# Shaping a minibinder against TatD

The starting design is a 73-residue minibinder that lays its first strand along a strand of TatD from Mytilus and rests its first helix against a target helix.

Target sequence: MRVSALGEIGLDRTVNPIHWVSQEKILDKLLGLAKPNKPVNLHLRGQAMETMSEAVYTRALEIVQSRCEPEQKIHLHCFHGSTTQMDTWRRVFPNTYFSFSLKVKEFHEDQVQAARNVPNHRILIETDSPYCTIPLNIRINNPRRIGQVAMILAGLRSQPVAEIFALTMENGKSLYG

Starting design: MSNDDEERLVRVTIQVDAVDEEELEELDRVIEEILEILAAMGPDEITVVSVDDPENDLTTVSIVAAVRDDDDR

Co-folded model of the target and the binder:
Amino acid sequence: MRVSALGEIGLDRTVNPIHWVSQEKILDKLLGLAKPNKPVNLHLRGQAMETMSEAVYTRALEIVQSRCEPEQKIHLHCFHGSTTQMDTWRRVFPNTYFSFSLKVKEFHEDQVQAARNVPNHRILIETDSPYCTIPLNIRINNPRRIGQVAMILAGLRSQPVAEIFALTMENGKSLYG
Amino acid sequence: MSNDDEERLVRVTIQVDAVDEEELEELDRVIEEILEILAAMGPDEITVVSVDDPENDLTTVSIVAAVRDDDDR
């Protein structure tokens, strides 16, 4: 069997804390199926008061690092972490991709800086859905929202909107394709 | 009611290519282990869905475990 993609899977601490360890066990079990050249798509969300989800990004990195080789392709779904987390994930897993949603409208300065500094060949866009319940090829639910995200990223990064669309489409093909 | 009154404890998605029989057994074992962990979490519902994409020779398996608010059975 060839696993073509794992995920969405991850750690969501908006649920009752009694369930957090079980989420970790499930993530650990699924990572046993990972193949380095196929993406692992991670859903990571900290408690509501933790704007940048620092503890969850740290914990997920520990788990993924214990199961996966450094060349593992990673997709951090709807990234909203700090520059420190972006840099750390990129250092440990150089093939990490970062997708952004409309949440970029609400980013604080450190999150904005992370969005600026994601390399051109690692940036993605997707809808602001906490769950991808449909196959990856049916992700676009609202083209207006995707256009809004592209315009915001273009502004933050001082790049043309058309370039943002071209980069994110090409990166999606590289990651999933 | 399920969309408004549910808390999703876990959502897992696995996308697979066409496989040989040996590797299919590994996938089944991992899914069974995950289902045991999910059952122990005490969800009101566990949903397993398999969706085929024959154009790309892919199958997507999704597993969701959820609880309902204010339902103290």

Binder Thr13, Gln15 and Asp17 form backbone hydrogen bonds along the target stretch from Arg2 to Glu8. Binder Ile14, Ile34 and Ile37 cover a hydrophobic patch around target Ile26 and Leu30. All structures and binding outcomes here are computed, not measured.

Each step alters the incumbent, the best design so far. Replaced residues always belong to the binder.

## Step 1

What comes of isoleucine in place of Arg11, glycine in place of Thr13 and isoleucine in place of Leu38? Arg11 grazes the target around Glu8 and Tyr131, Thr13 pairs with target Gly7 and Glu8, and Leu38 meets target Ile26.

Prediction: The design ranks better and becomes the incumbent. Gly13 keeps the backbone bonds, Ile38 keeps its contact, and binder Ile34 and Ile37 now reach target Lys29. Smaller strand side chains may ease the fit, though no replacement is tested alone.

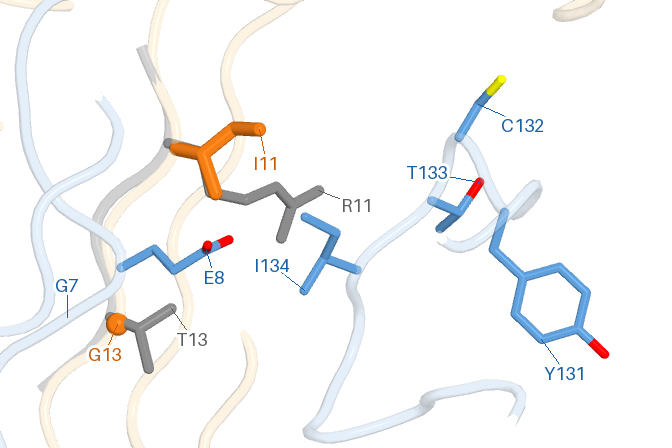
Glycine in place of Thr13 and isoleucine in place of Arg11 near target Gly7, Glu8 and Tyr131, with old side chains gray, new ones orange and target residues blue. Each close-up shows one of several predicted models, with close polar atoms joined by dashes; some don't hold up in repeat predictions, and the text doesn't count them.

## Step 2

Gly13 pairs with the target strand, and Val19 brushes target Arg2. What follows from threonine in place of Gly13 and serine in place of Val19?

Prediction: This pair ranks far worse. Thr13 lacks the backbone bond to target Glu8, and binder Leu9 leaves target Val15 and His19. Threonine's branched side chain may hinder the pairing.

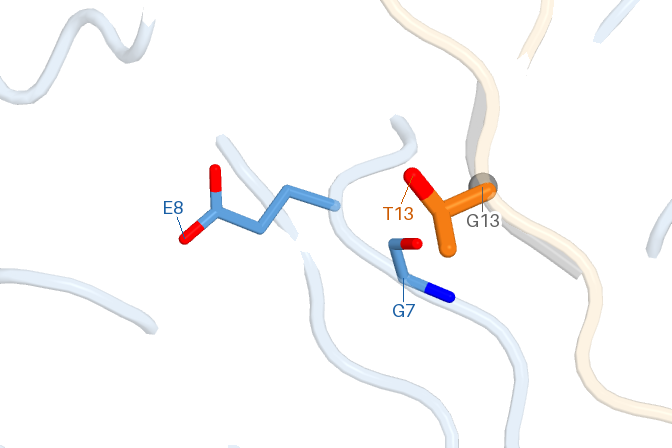
Threonine in place of Gly13, beside target Gly7 and Glu8.

## Step 3

How about tryptophan in place of Leu9 and aspartate in place of Glu33? Leu9 lies against target Val15 and His19, while Glu33 forms a salt bridge with target Lys29.

Prediction: It ranks worse. Both new residues keep the same partners, so the contacts do not explain the drop.

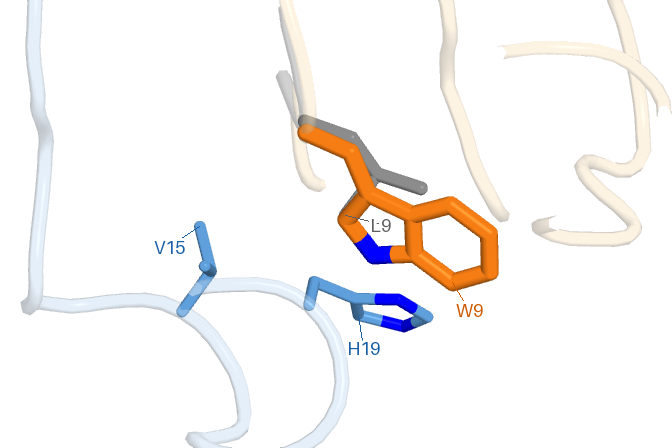
Tryptophan in place of Leu9, beside target Val15 and His19.

## Step 4

Ala18 grazes target Arg2, Val30 meets target Leu33, and Ser62 has no steady contact. What happens with aspartate in place of Ala18, lysine in place of Val30 and asparagine in place of Ser62?

Prediction: The variant ranks worse, despite a new salt bridge from Asp18 to target Arg2. Lys30 still touches the leucine, but its charge may suit that hydrophobic spot poorly.

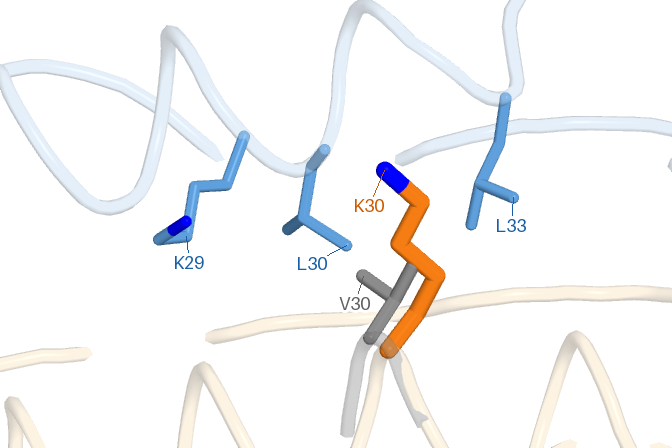
Lysine in place of Val30, near target Lys29, Leu30 and Leu33.

## Step 5

What of serine in place of Glu7, valine in place of Asp17 and isoleucine in place of Val51? Glu7 touches target Val15, Asp17 meets target Arg2 and Ser4, and Val51 has no lasting partner.

Prediction: Together they rank worse. Ile51 reaches target Pro135, but Ser7 loses contact and Val17 keeps only its backbone bond. Aspartate probably suits these polar neighbours better.

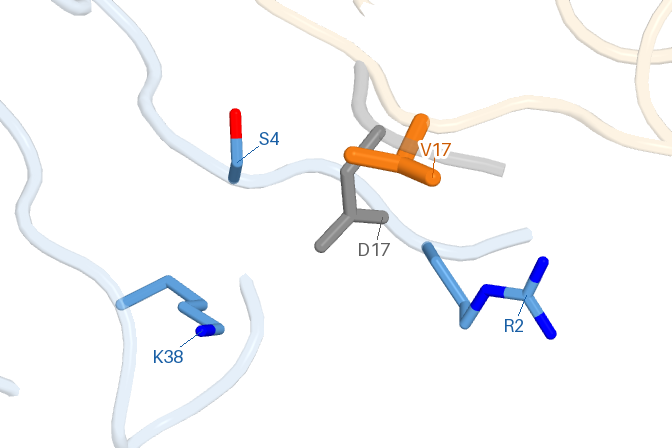
Valine in place of Asp17, near target Arg2, Ser4 and Lys38.

## Step 6

Arg8 skims target Val15 and Tyr131, Val12 rests on target Leu30, and Gly13 pairs with the target strand. How do valine in place of Arg8, glutamine in place of Val12 and threonine in place of Gly13 fare?

Prediction: They rank worse. Gln12 lies among target Ile9, Ile26 and Leu30, where burying a polar amide is probably costly. Binder Leu9 also loses target Val15.

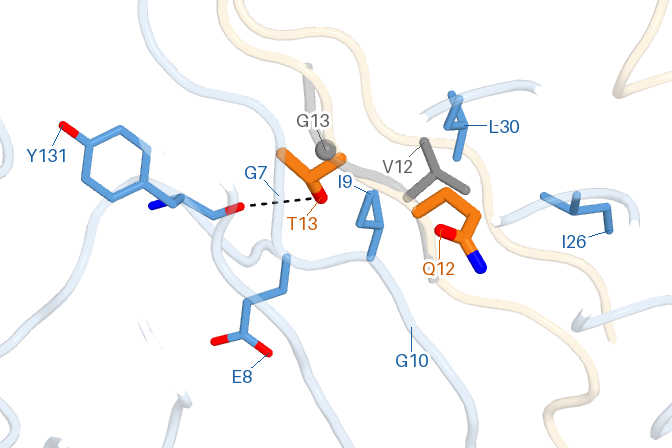
Threonine in place of Gly13 and glutamine in place of Val12, near target Gly7, Ile9 and Leu30.

## Step 7

What results from aspartate in place of Glu23 and tyrosine in place of Ile34? Glu23 hydrogen-bonds to the backbone of target Met1, and Ile34 nestles among target Ile26, Lys29 and Leu30.

Prediction: The design ranks far worse, and its placement on the target is uncertain. Tyrosine may be too bulky to fit between the helices.

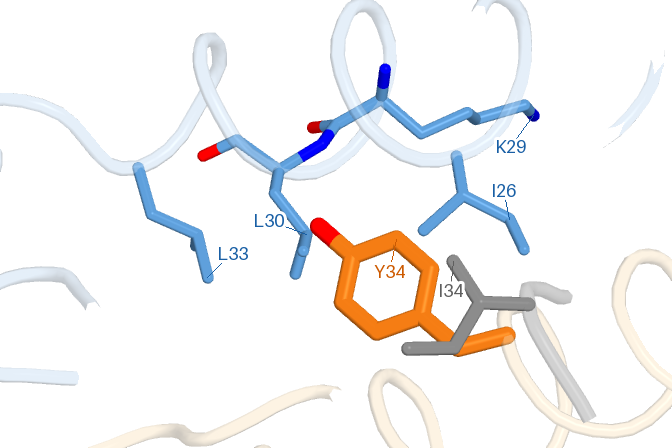
Tyrosine in place of Ile34, near target Ile26, Lys29 and Leu30.

## Step 8

Val12 touches target Leu30, and Gly13 bonds to target Gly7 and Glu8. What do glutamine in place of Val12 and threonine in place of Gly13 do with binder Arg8 retained?

Prediction: These two rank far worse. The backbone bond to target Glu8 disappears, and binder Leu9 leaves target Val15 and His19. Comparison with step 6 suggests that Val8 softened the loss there.

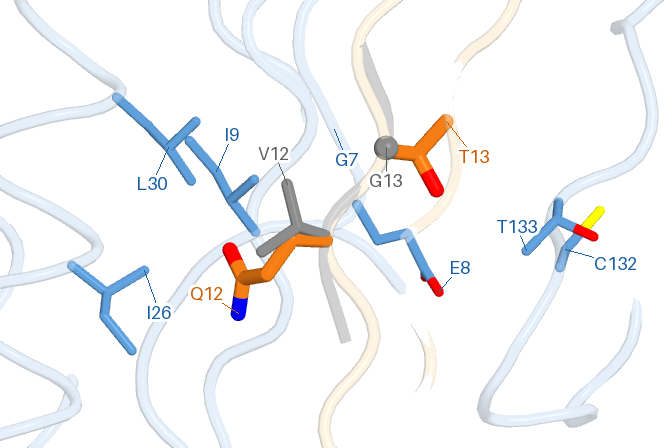
Threonine in place of Gly13 and glutamine in place of Val12, near target Glu8, Ile26 and Leu30.

## Step 9

How does the binder respond to tyrosine in place of Glu7, glutamate in place of Asp17 and leucine in place of Met41? On the target, Glu7 touches Val15, Asp17 meets Arg2 and Ser4, and Met41 meets His19 and Ser22.

Prediction: It ranks far worse, with no dependable pose to interpret. Two of the replacements conserve chemistry, so length and shape may matter, but the tyrosine could equally be responsible.

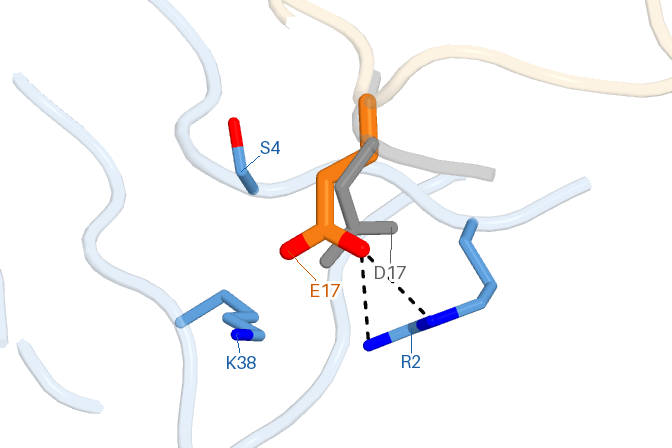
Glutamate in place of Asp17, near target Arg2, Ser4 and Lys38.

## Step 10

Arg8 only skims the target, Ile14 contacts target Val3, Leu6 and Leu30, and Ile34 sits against the target helix. What about aspartate in place of Arg8, asparagine in place of Ile14 and tyrosine in place of Ile34?

Prediction: The trio ranks far worse and cannot be placed reliably. Losing two isoleucines plausibly disrupts the hydrophobic centre of the interface.

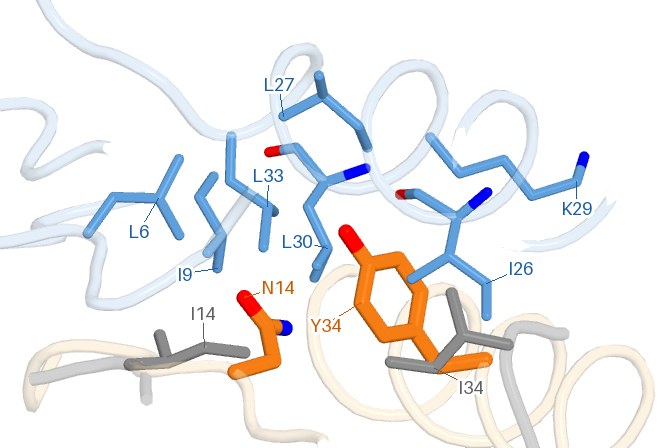
Tyrosine in place of Ile34 and asparagine in place of Ile14, overlaid on the earlier pose near target Leu6, Ile26 and Leu30.

## Step 11

Where do tyrosine in place of Gln15 and histidine in place of Ile37 lead? Gln15 hydrogen-bonds with target Ser4 and Ala5, while Ile37 leans on target Ser22, Ile26 and Lys29.

Prediction: The result ranks far worse, without a trustworthy pose. Either ring might crowd a closely fitted site.

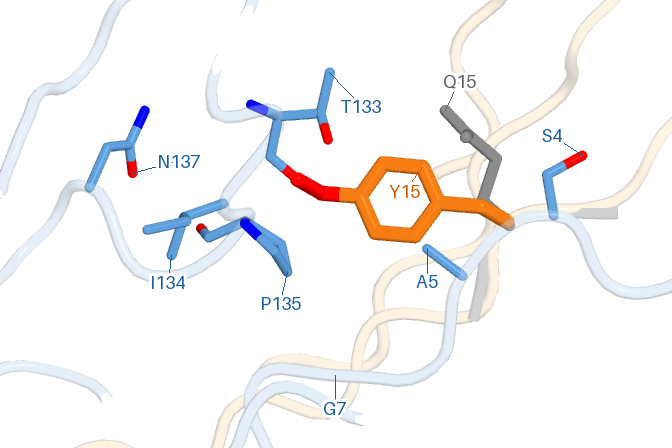
Tyrosine in place of Gln15, near target Ser4, Ala5 and Asn137.

## Step 12

Ala18 lightly touches target Arg2, and Met41 lies against target His19 and Ser22. What happens with aspartate in place of Ala18 and glycine in place of Met41?

Prediction: This ranks far worse, and no clear pose emerges. Glycine removes a packing side chain and may loosen the helix, although Asp18 also appeared in the losing variant of step 4.

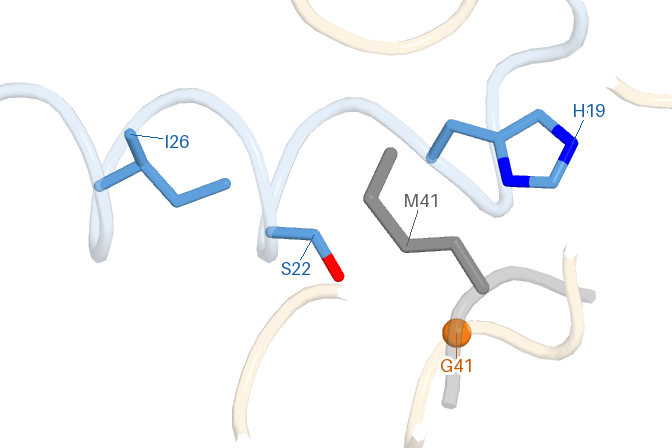
Glycine in place of Met41, near target His19, Ser22 and Ile26.

## Step 13

What do tyrosine in place of Asp17 and glutamine in place of Leu58 bring? Asp17 pairs with the backbone of target Arg2, and Leu58 grazes target Ser4.

Prediction: The variant ranks far worse. In a shifted pose, Gln58 bonds to the backbone of target Val3, while Tyr17 rests on target Ser4 and Ala5 without backbone pairing. Binder Leu9 also loses its bond to target Gln23, suggesting a less secure strand.

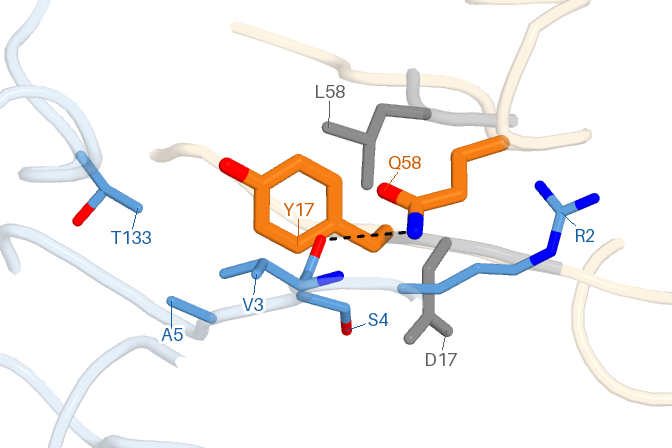
Tyrosine in place of Asp17 and glutamine in place of Leu58 near target Arg2 to Ala5, with the old binder overlaid on the new pose.

## Step 14

Ser2 has no steady target contact, and Leu58 only brushes target Ser4. How do aspartate in place of Ser2 and isoleucine in place of Leu58 fare?

Prediction: They rank better, giving a new incumbent. Ile58 meets target Arg2, while Asp2 finds no steady partner.

The strand pairing slides by two residues. Binder Gln15 now pairs with target Gly7 and Glu8, binder Ile11 covers target Val15 and His19, and binder Val10 reaches target Tyr131. This new register may explain the gain, though neither replacement is isolated as its cause.

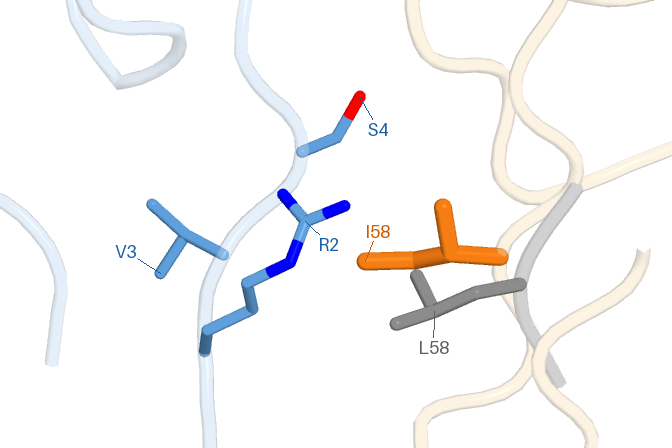
Isoleucine in place of Leu58, near target Arg2, Val3 and Ser4.

## Step 15

What follows from glutamine in place of Val12, valine in place of Ile14 and glutamate in place of Gln15? Val12 and Ile14 touch target Ile26, and Gln15 bonds to target Gly7, Glu8 and Asn137.

Prediction: The design ranks far worse. The strand slips back, putting Glu15 by target Ser4 and Ala5 and Val14 on target Leu6. Reduced hydrophobic cover and the lost bond to target Asn137 may both contribute.

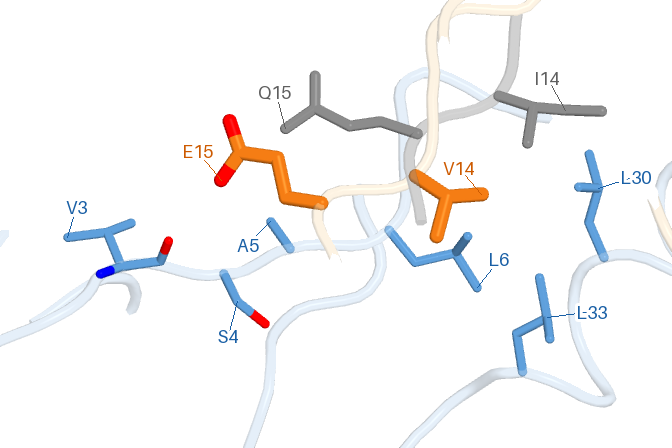
Glutamate in place of Gln15 and valine in place of Ile14 near target Ser4, Ala5 and Leu6, with the old binder overlaid on the new pose.

## Step 16

Neither Met1 nor Arg8 of the binder steadily touches the target. What comes of histidine in place of Met1 and valine in place of Arg8?

Prediction: The pair ranks worse. Val8 reaches target Cys132, but the pose shifts and binder Ile11 leaves target Val15 and His19. Given step 6, valine's effect may depend on the register.

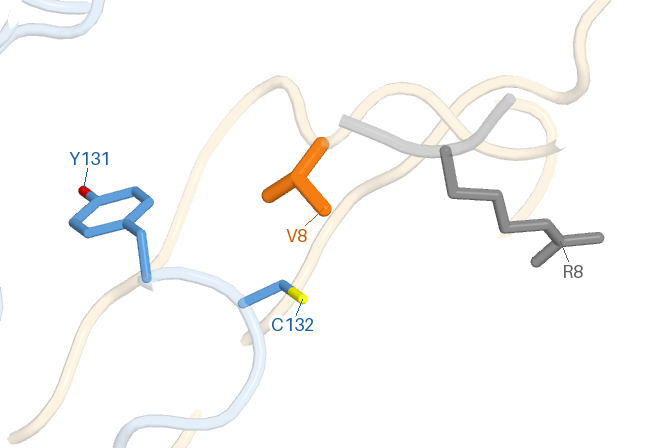
Valine in place of Arg8 near target Tyr131 and Cys132, with the old binder overlaid on the new pose.

## Step 17

What about isoleucine in place of Glu7, glutamate in place of Gln15 and glycine in place of Ala40? Only Gln15 has steady partners, target Gly7, Glu8 and Asn137.

Prediction: This combination ranks far worse. Ile7 gains target Val15, but Glu15 again falls back to target Ser4 and Ala5. The repeat suggests that neutral glutamine helps hold the incumbent's register.

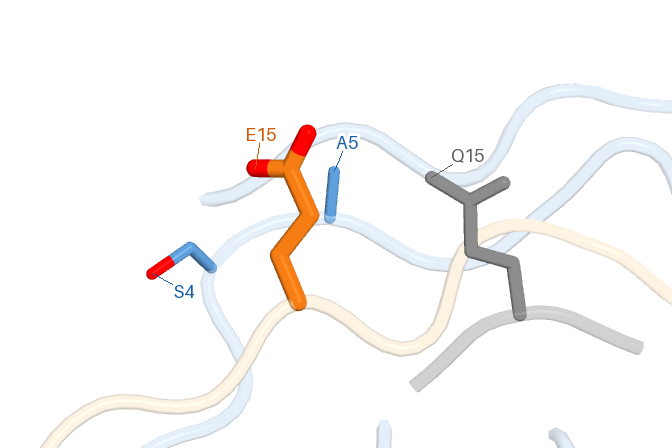
Glutamate in place of Gln15 near target Ser4 and Ala5, with the old binder overlaid on the new pose.

## Step 18

Binder Met1 lacks steady contact, and Gly13 now just grazes target Glu8 and Ile9. What results from histidine in place of Met1 and threonine in place of Gly13?

Prediction: It ranks worse. Thr13 pairs with target Gly7 and Glu8, and binder Val10 and Ile11 lose the contacts gained in step 14. A return to the earlier register is the likely cost.

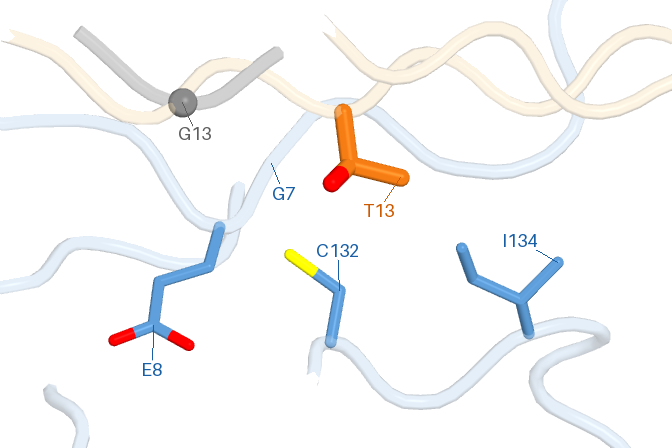
Threonine in place of Gly13 near target Gly7 and Glu8, with the old binder overlaid on the new pose.

## What TatD wants from a binder

The best design comes from step 14 and carries Asp2, Ile11, Gly13, Ile38 and Ile58. It ranks far better than the start, with a confidently predicted interface.

Final design: MDNDDEERLVIVGIQVDAVDEEELEELDRVIEEILEIIAAMGPDEITVVSVDDPENDITTVSIVAAVRDDDDR

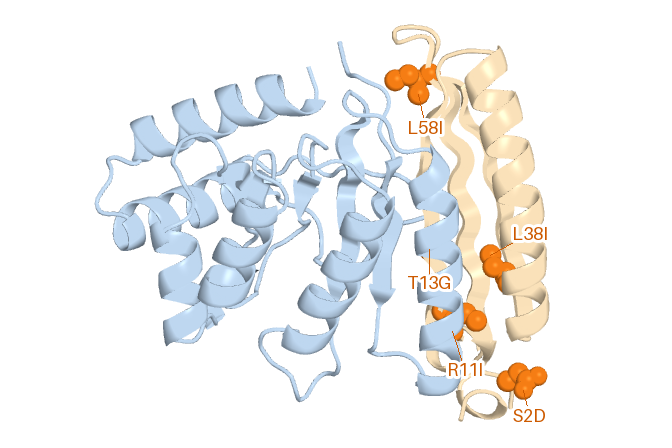
The final complex, with the target pale blue, the binder pale orange and side chains that differ from the start as orange spheres.

The predictions favor a binder strand in which Gln15 pairs with target Gly7 and Glu8, while Asp17 pairs with target Ala5 and forms a salt bridge with target Arg2. They also favor glycine at binder position 13, since every variant restoring threonine ranks lower.

Along the target helix, the preference is for nonpolar side chains of moderate size. Binder Val12, Ile14, Val30, Ile34 and Ile37 cover the patch around target Ile26 and Leu30, and binder Ile11 and Met41 meet target His19. At the edges, binder Glu23 and Glu33 answer target lysines, and binder Ile58 rests against target Arg2.

Because the replacements come in groups, individual lessons remain inferences. Still, the predictions argue against polar or bulky residues on the hydrophobic patch, glutamate or tyrosine at binder position 15, and giving up binder Asp17 or Met41.